Mutating a nanobody against an Imm59 family immunity protein

The target was an Imm59 family immunity protein from Lactobacillaceae.

Target sequence: MDEKSAKKIITNENLDVNWFNAHELRPYEMVISKVDGRYAVFGTDERAGVWGLITKFDDEEKALDDLIKKARIKI

Starting nanobody, numbered sequentially along the chain: QVQLVESGGGLVQAGGSLRLSCAASGSVSSISSMGWYRQAPGKERELVAAIGMRSPTIYYADSVKGRFTISRDNAKNTVYLQMNSLKPEDTAVYYCAAVDYIRLENYWGQGTQVTVSS

A model of the two together, with the target as the first chain:
Amino acid sequence: MDEKSAKKIITNENLDVNWFNAHELRPYEMVISKVDGRYAVFGTDERAGVWGLITKFDDEEKALDDLIKKARIKI
Amino acid sequence: QVQLVESGGGLVQAGGSLRLSCAASGSVSSISSMGWYRQAPGKERELVAAIGMRSPTIYYADSVKGRFTISRDNAKNTVYLQMNSLKPEDTAVYYCAAVDYIRLENYWGQGTQVTVSS
């Protein structure tokens, strides 16, 4: 999905997403970040630490698909 | 550069127990979480249990809750998976993984085979 579609879903479903480092890490959120020319998707734990596997994509739309999928299941 | 070495796998009868260990070495100060994943033939790798290295957070997959216990020994940079009441469905290669919060990288062990006979 593109950025416009992802932002609409995040807002309409009230998903806990940190969109491209819009703020410092918070507990229990999904993060998308651009790192070394790639898109990283990961979650945070109760102390806002990086939690679970980090998934990296070259394609932003694939990264946004993964971000939304994971944000919906809250893992 | 983090190296993960799993041990403790093997063949066990249903209802038995095994304890897996995963020792981390190298640049371990930046690890934020570690976990156990498993992959059976023809299936996708799945998360079994995870533990925060800088937080009290623990996770278990529903299929292992009440049977498996994850723990850590920070002095040894080691995590353990105590597997009790083992079932044939638990048969898989078990992989240790670690997450580096500075490099935003995952590290994997080579895997250890767990086989549960009926």

Every structure here was computed, and every verdict on binding came from a prediction of the interface rather than from a measurement.

1. The first round combined T57M/Y101D, in CDR2 and CDR3 respectively, and gave a predicted gain over the starting nanobody. The binder's T57 had lain against target D45 and W51 and hydrogen-bonded to E46. The longer, nonpolar methionine gave up that bond but kept the other contacts and reached the target's Y28 ring. At binder position 101, aspartate touched target V50 as tyrosine had. Elsewhere, binder S33 gained a hydrogen bond to the target's G52 backbone and binder L47 and Y59 met target I75, while binder S55 and P56 lost contacts around target D45 and R47. This round could not apportion credit between the mutations. The double mutant became the working design.

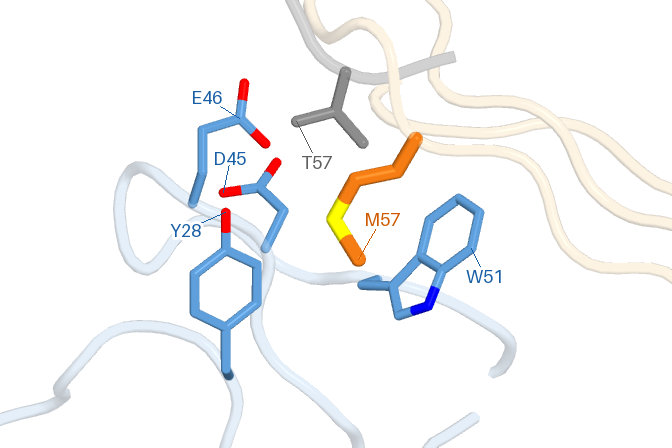
T57M beside target Y28, D45, E46 and W51, with the old side chain in gray, the new one in orange and the target's residues in blue. The close-ups each come from a single predicted structure, whose polar contacts are dashed; the text counts only contacts that most of the models share.

2. With S33A in CDR1, predicted binding was far weaker. The binder's serine had rested against target W51 and hydrogen-bonded to the backbone of G52. Alanine still touched W51 but had no hydroxyl for the bond. So large a response to so small a deletion suggested that this polar link mattered greatly, and serine was kept.

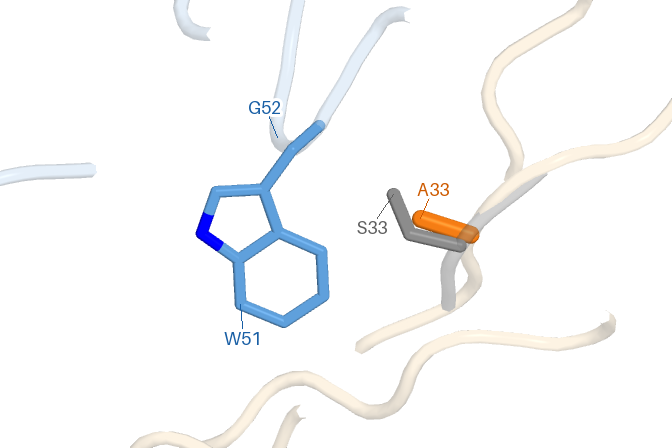
S33A beside target W51 and G52.

3. The CDR3 mutation L104G was expected to make a stronger binder. Leucine had leaned on target I54 while its backbone hydrogen-bonded to target K56. Glycine kept only the backbone bond, and binder S32 also lost its bond to the target's V50 backbone. These losses did not explain a gain, although the leucine's bulk may have been awkward to accommodate. G104 was carried forward.

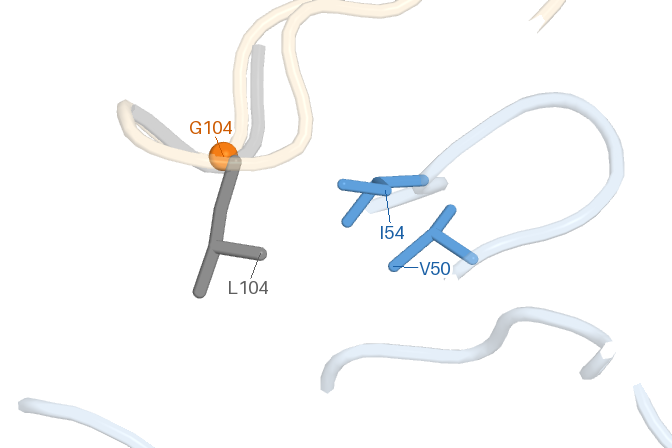
L104G with target V50 and I54.

4. S55A, in CDR2, left predicted binding about the same. The serine's hydrogen bond to target E46 gave way to simple contact between alanine and target D45 and E46. Binder S32 regained its bond to the V50 backbone, and binder V99 touched target V50 but lost L53. The hydroxyl at 55 appeared dispensable, but with no advantage to alanine the working design kept serine.

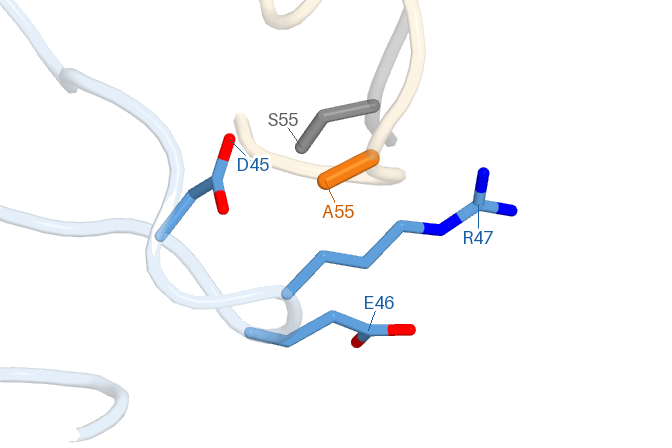
S55A near target D45, E46 and R47.

5. Shortening an acidic CDR3 side chain with E105D made no appreciable difference to the prediction. In the working design's model, glutamate only grazed target I54, whereas aspartate formed a salt bridge with target K56. A charge pair must repay the cost of shedding water, which may be why this one brought no net benefit. E105 stayed.

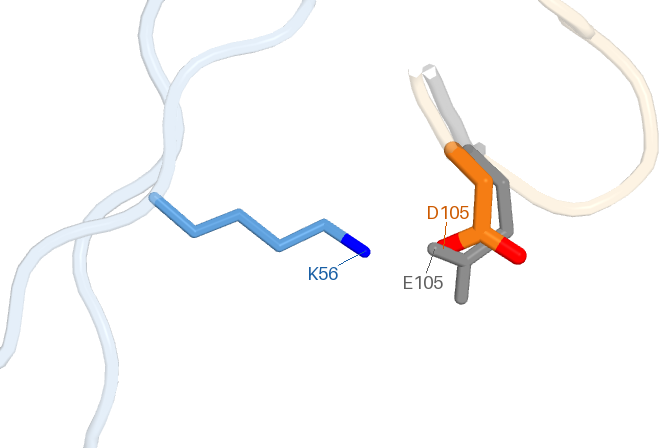
E105D beside target K56.

6. P56T, in CDR2, scored above the working design in the prediction. Proline had merely rested against E46, in a target loop. Threonine kept that contact and hydrogen-bonded to E46 through both its backbone and its side chain. Proline has neither a backbone NH nor a polar side chain, so supplying donors to this acidic residue was a plausible source of the gain. Nearby, binder S55 exchanged its bond to E46 for contact with target D45, and binder Y59 met target W51. The mutation was adopted.

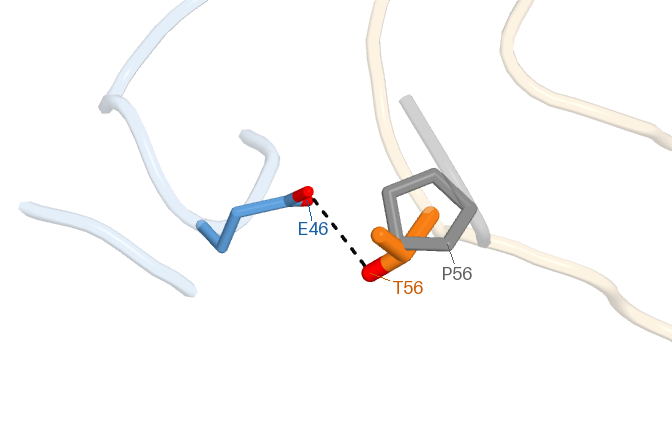
P56T beside target E46.

7. Returning to CDR1, S33N produced a predicted gain. Serine had touched target W51 and bonded to the G52 backbone. Asparagine preserved both interactions, fitted against G52 itself and added a hydrogen bond to the target's V50 backbone. Its amide reaches farther than a hydroxyl and can both donate and accept, which probably suited the available backbone on either side of W51. N33 joined the working design.

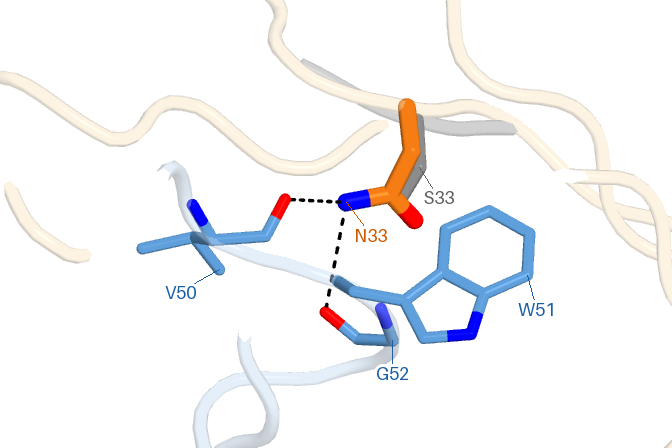
S33N with target V50, W51 and G52.

8. The pair S32F/N106R, in CDR1 and CDR3, was expected to be a far weaker binder. Binder S32 had touched target V50 and bonded to its backbone, while binder N106 had nestled against target L53 and I54 and bonded to the I54 backbone. The variant could not be placed reliably on the target, so its contacts were unknown. Both mutations put a large side chain where a small polar one had met the target's main chain, and either or both could have been responsible. Neither was kept.

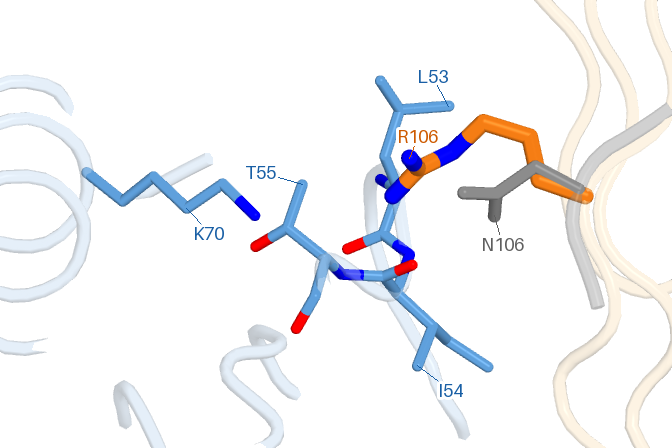
N106R, with the variant superimposed on the earlier design's pose, near target L53, I54, T55 and K70.

9. D101G, in CDR3, scored level with the working design in the prediction. Aspartate had lain against target V50, whereas glycine only brushed V50 and I54. Removing the side chain and its charge at no evident cost implied that neither contributed much. The working design retained D101.

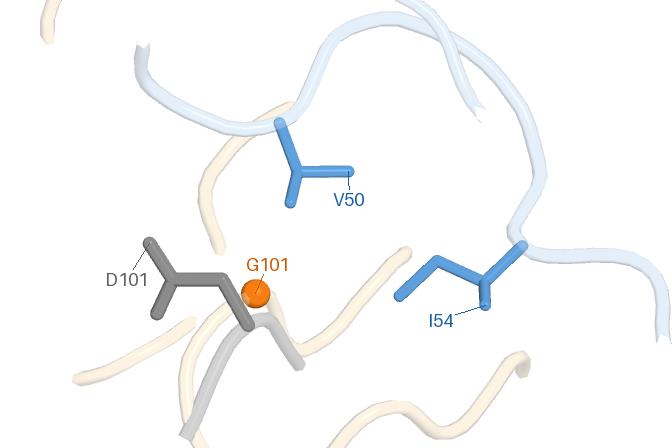
D101G near target V50 and I54.

10. Predicted binding was essentially unchanged by R54Y in CDR2. The binder's arginine had hydrogen-bonded to target R47 through its own backbone, and tyrosine was left with only a glancing contact to that residue. Neither the bond nor the positive charge seemed decisive, though losing the bond could have been offset by removing a like charge near R47. R54 remained.

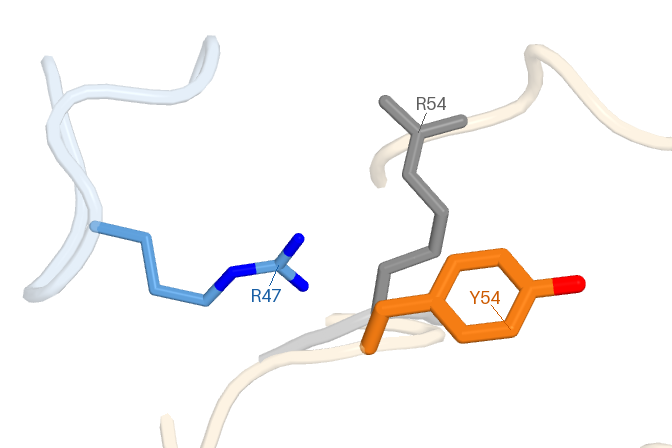
R54Y beside target R47.

11. A50R, at the start of CDR2, brought a predicted loss. The binder's alanine had sat against target W51. Arginine touched both W51 and G52, but the binder's framework residue L47 lost contact with target I75. A long, charged side chain probably crowded this largely nonpolar patch, where it found no acidic partner. Alanine was retained.

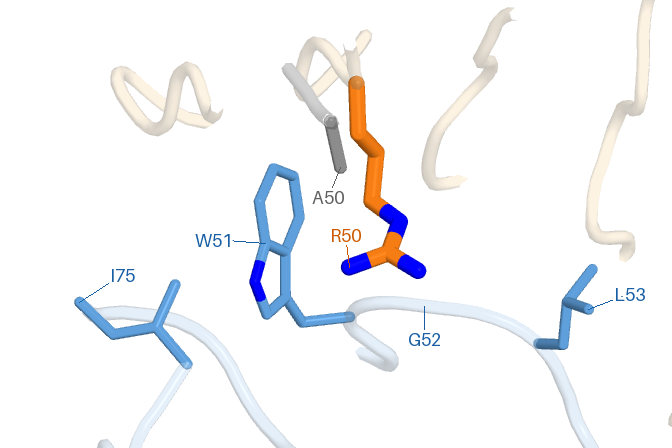
A50R with target W51, G52, L53 and I75.

12. Removing a hydroxyl from CDR2 with Y59F had no clear effect on predicted binding. Phenylalanine lay against target W51 and I75 just as tyrosine had. The aromatic ring therefore appeared to be the useful part of this residue, as would suit neighbors with such hydrophobic side chains. The working design kept Y59.

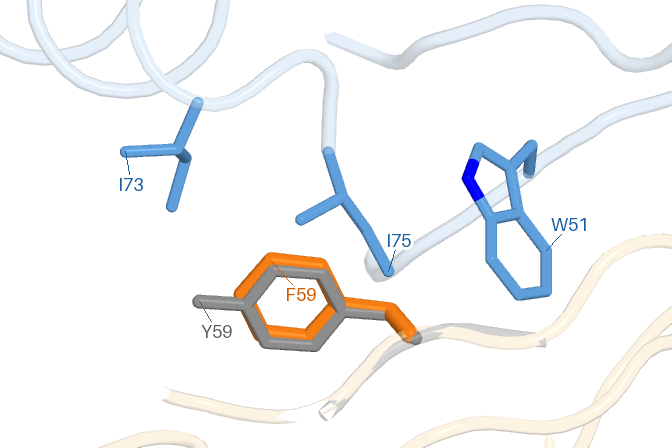
Y59F near target W51, I73 and I75.

13. M57T restored the original CDR2 residue, and predicted binding was weaker. Threonine still touched target D45 and W51 and made backbone and side-chain hydrogen bonds to E46, but it fell short of Y28. Binder S55 gained a bond to D45, while binder T56 lost its close fit against E46. This reversal isolated one half of the first round and supported methionine, at least in this background. Its reach to the aromatic Y28 was apparently worth more than the added hydrogen bonds, and M57 stayed.

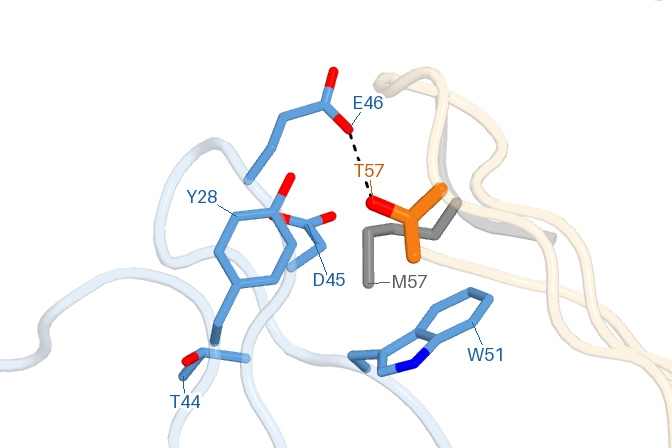
M57T among target Y28, T44, D45, E46 and W51.

14. G104P, in CDR3, gave neither a predicted gain nor a loss. Proline lost glycine's backbone bond to target K56 but made contact with I54. Binder E105 lost the salt bridge to K56 that it had by then formed, and binder R54 came close to the like-charged target R47. Since rigid proline did as well as glycine, flexibility was an unlikely explanation for round 3, and being more compact than leucine fitted both results better. G104 was kept.

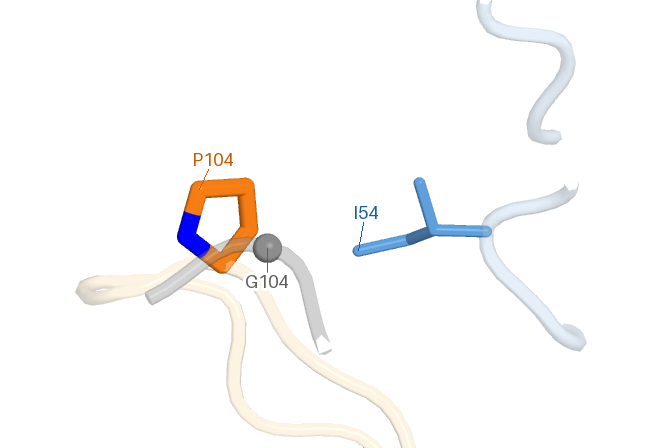
G104P beside target I54.

15. The CDR2 variant Y59R was expected to be a weaker binder. Tyrosine had spanned target W51 and I75, whereas arginine touched I75 and the helical residue I73 but left W51. Binder L47 also lost its contact with I75. Together with the tolerance for phenylalanine, this suggested that the site preferred an uncharged ring against W51 to a flexible, charged chain. Tyrosine was retained.

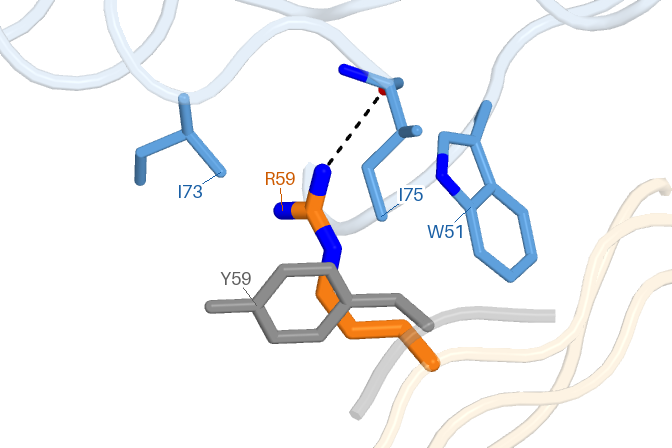
Y59R with target W51, I73 and I75.

16. With T56R in CDR2, predicted binding held steady. Arginine kept the backbone hydrogen bond to target E46 and replaced threonine's side-chain bond and close contact with a salt bridge. Both residues offered a backbone NH and a polar partner for E46, which the original proline could not, and a positive charge seemed to add nothing further. T56 remained in the working design.

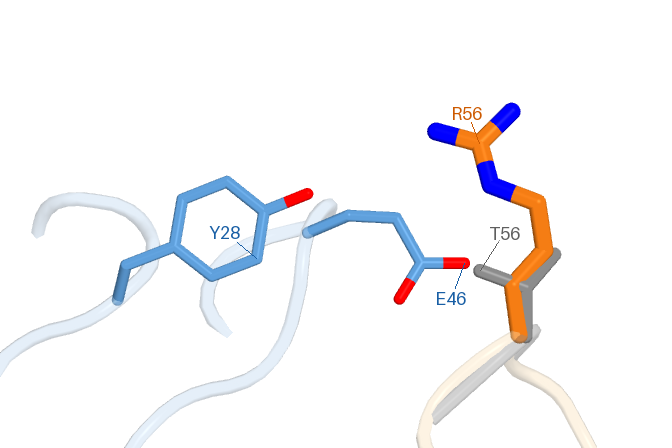
T56R near target Y28 and E46.

17. N106W, in CDR3, caused a large predicted loss. Asparagine had fitted against target L53 and I54 while hydrogen-bonding to the I54 backbone. Tryptophan touched only L53. Despite the hydrophobic side chains nearby, the site appeared to need a compact polar group able to reach the main chain. The result made N106R a plausible contributor to the loss in round 8, without clearing S32F. N106 was kept.

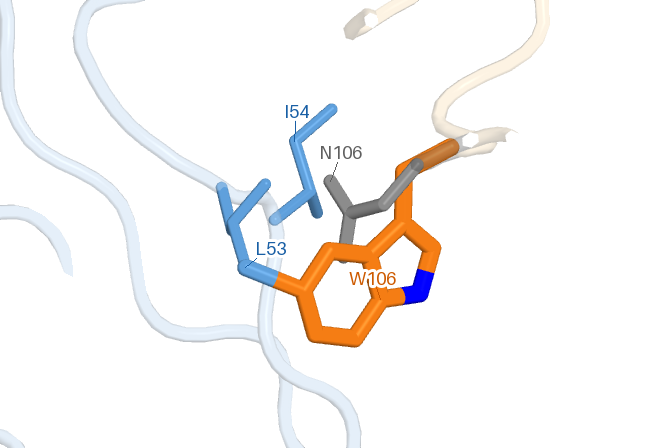
N106W beside target L53 and I54.

18. N33M, in CDR1, scored below the working design in the prediction. Methionine still lay against target W51 and G52 but could not reproduce asparagine's bonds to the V50 and G52 backbone, and binder S32 lost its own bond to V50. Both nonpolar residues tried at 33, alanine and methionine, had now fared worse than the polar residues they replaced, pointing to hydrogen bonding as the position's main role. Asparagine stayed.

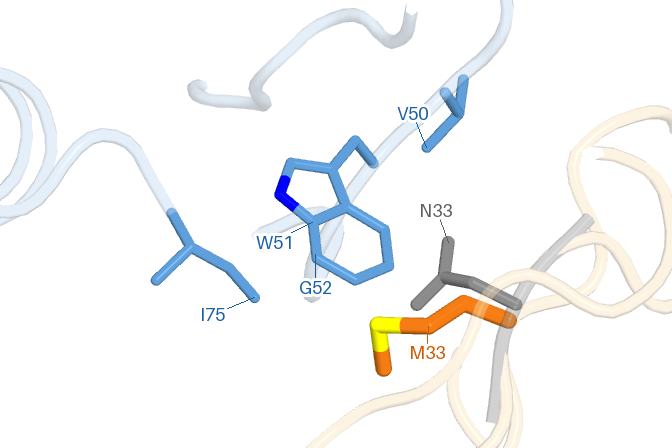
N33M with target V50, W51, G52 and I75.

19. The CDR3 mutation D101F left the predicted strength of binding much as it was. Phenylalanine touched target V50 as aspartate had. With acidic, aromatic and absent side chains all performing alike, position 101 appeared permissive, which made T57M the likelier source of the first round's gain. D101 was retained.

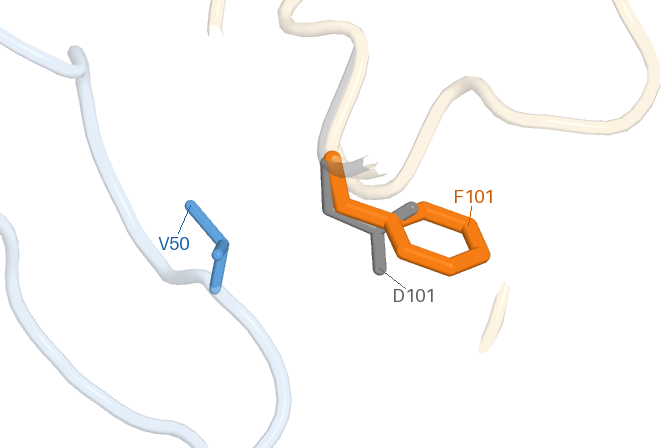
D101F beside target V50.

The best design overall was the working design reached in round 7, carrying S33N/P56T/T57M/Y101D/L104G. It was expected to be a far stronger binder than the starting nanobody, and its interface was modelled with confidence.

Final sequence: QVQLVESGGGLVQAGGSLRLSCAASGSVSSISNMGWYRQAPGKERELVAAIGMRSTMIYYADSVKGRFTISRDNAKNTVYLQMNSLKPEDTAVYYCAAVDDIRGENYWGQGTQVTVSS

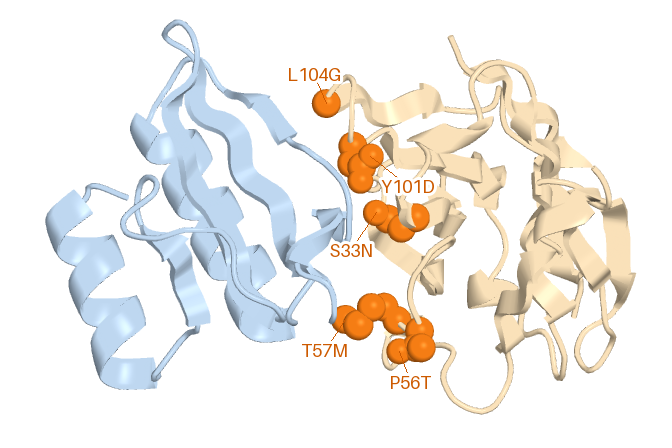
The whole final complex, with the target in pale blue, the binder in pale orange and the side chains that differ from the start as orange spheres.

The predictions favored a binder that hydrogen-bonded to the target's backbone from V50 to I54 while covering the hydrophobic side chains along that stretch. Binder positions 33 and 106 carried key bonds, and asparagine was the best residue tried at each. S32 also bonded to this backbone, though it was never mutated alone. Around target W51, the preferred binder residues were a small alanine at 50, an aromatic ring at 59 and a methionine at 57 that extended to target Y28. Binder Y37, V99 and W108 covered target L53, and binder L47 met target I75, but these positions were untested.

Toward the edges, the predictions favored threonine or arginine over proline at binder position 56, facing target E46, and glycine or proline over leucine at 104. Binder positions 54, 55, 101 and 105 tolerated the replacements tried, and new salt bridges brought no clear gain. The changes to avoid, by these predictions, were nonpolar residues at 33, tryptophan at 106, the S32F/N106R combination, a return to threonine at 57, and arginine at 50 or 59 beside the target's hydrophobic W51 and I75.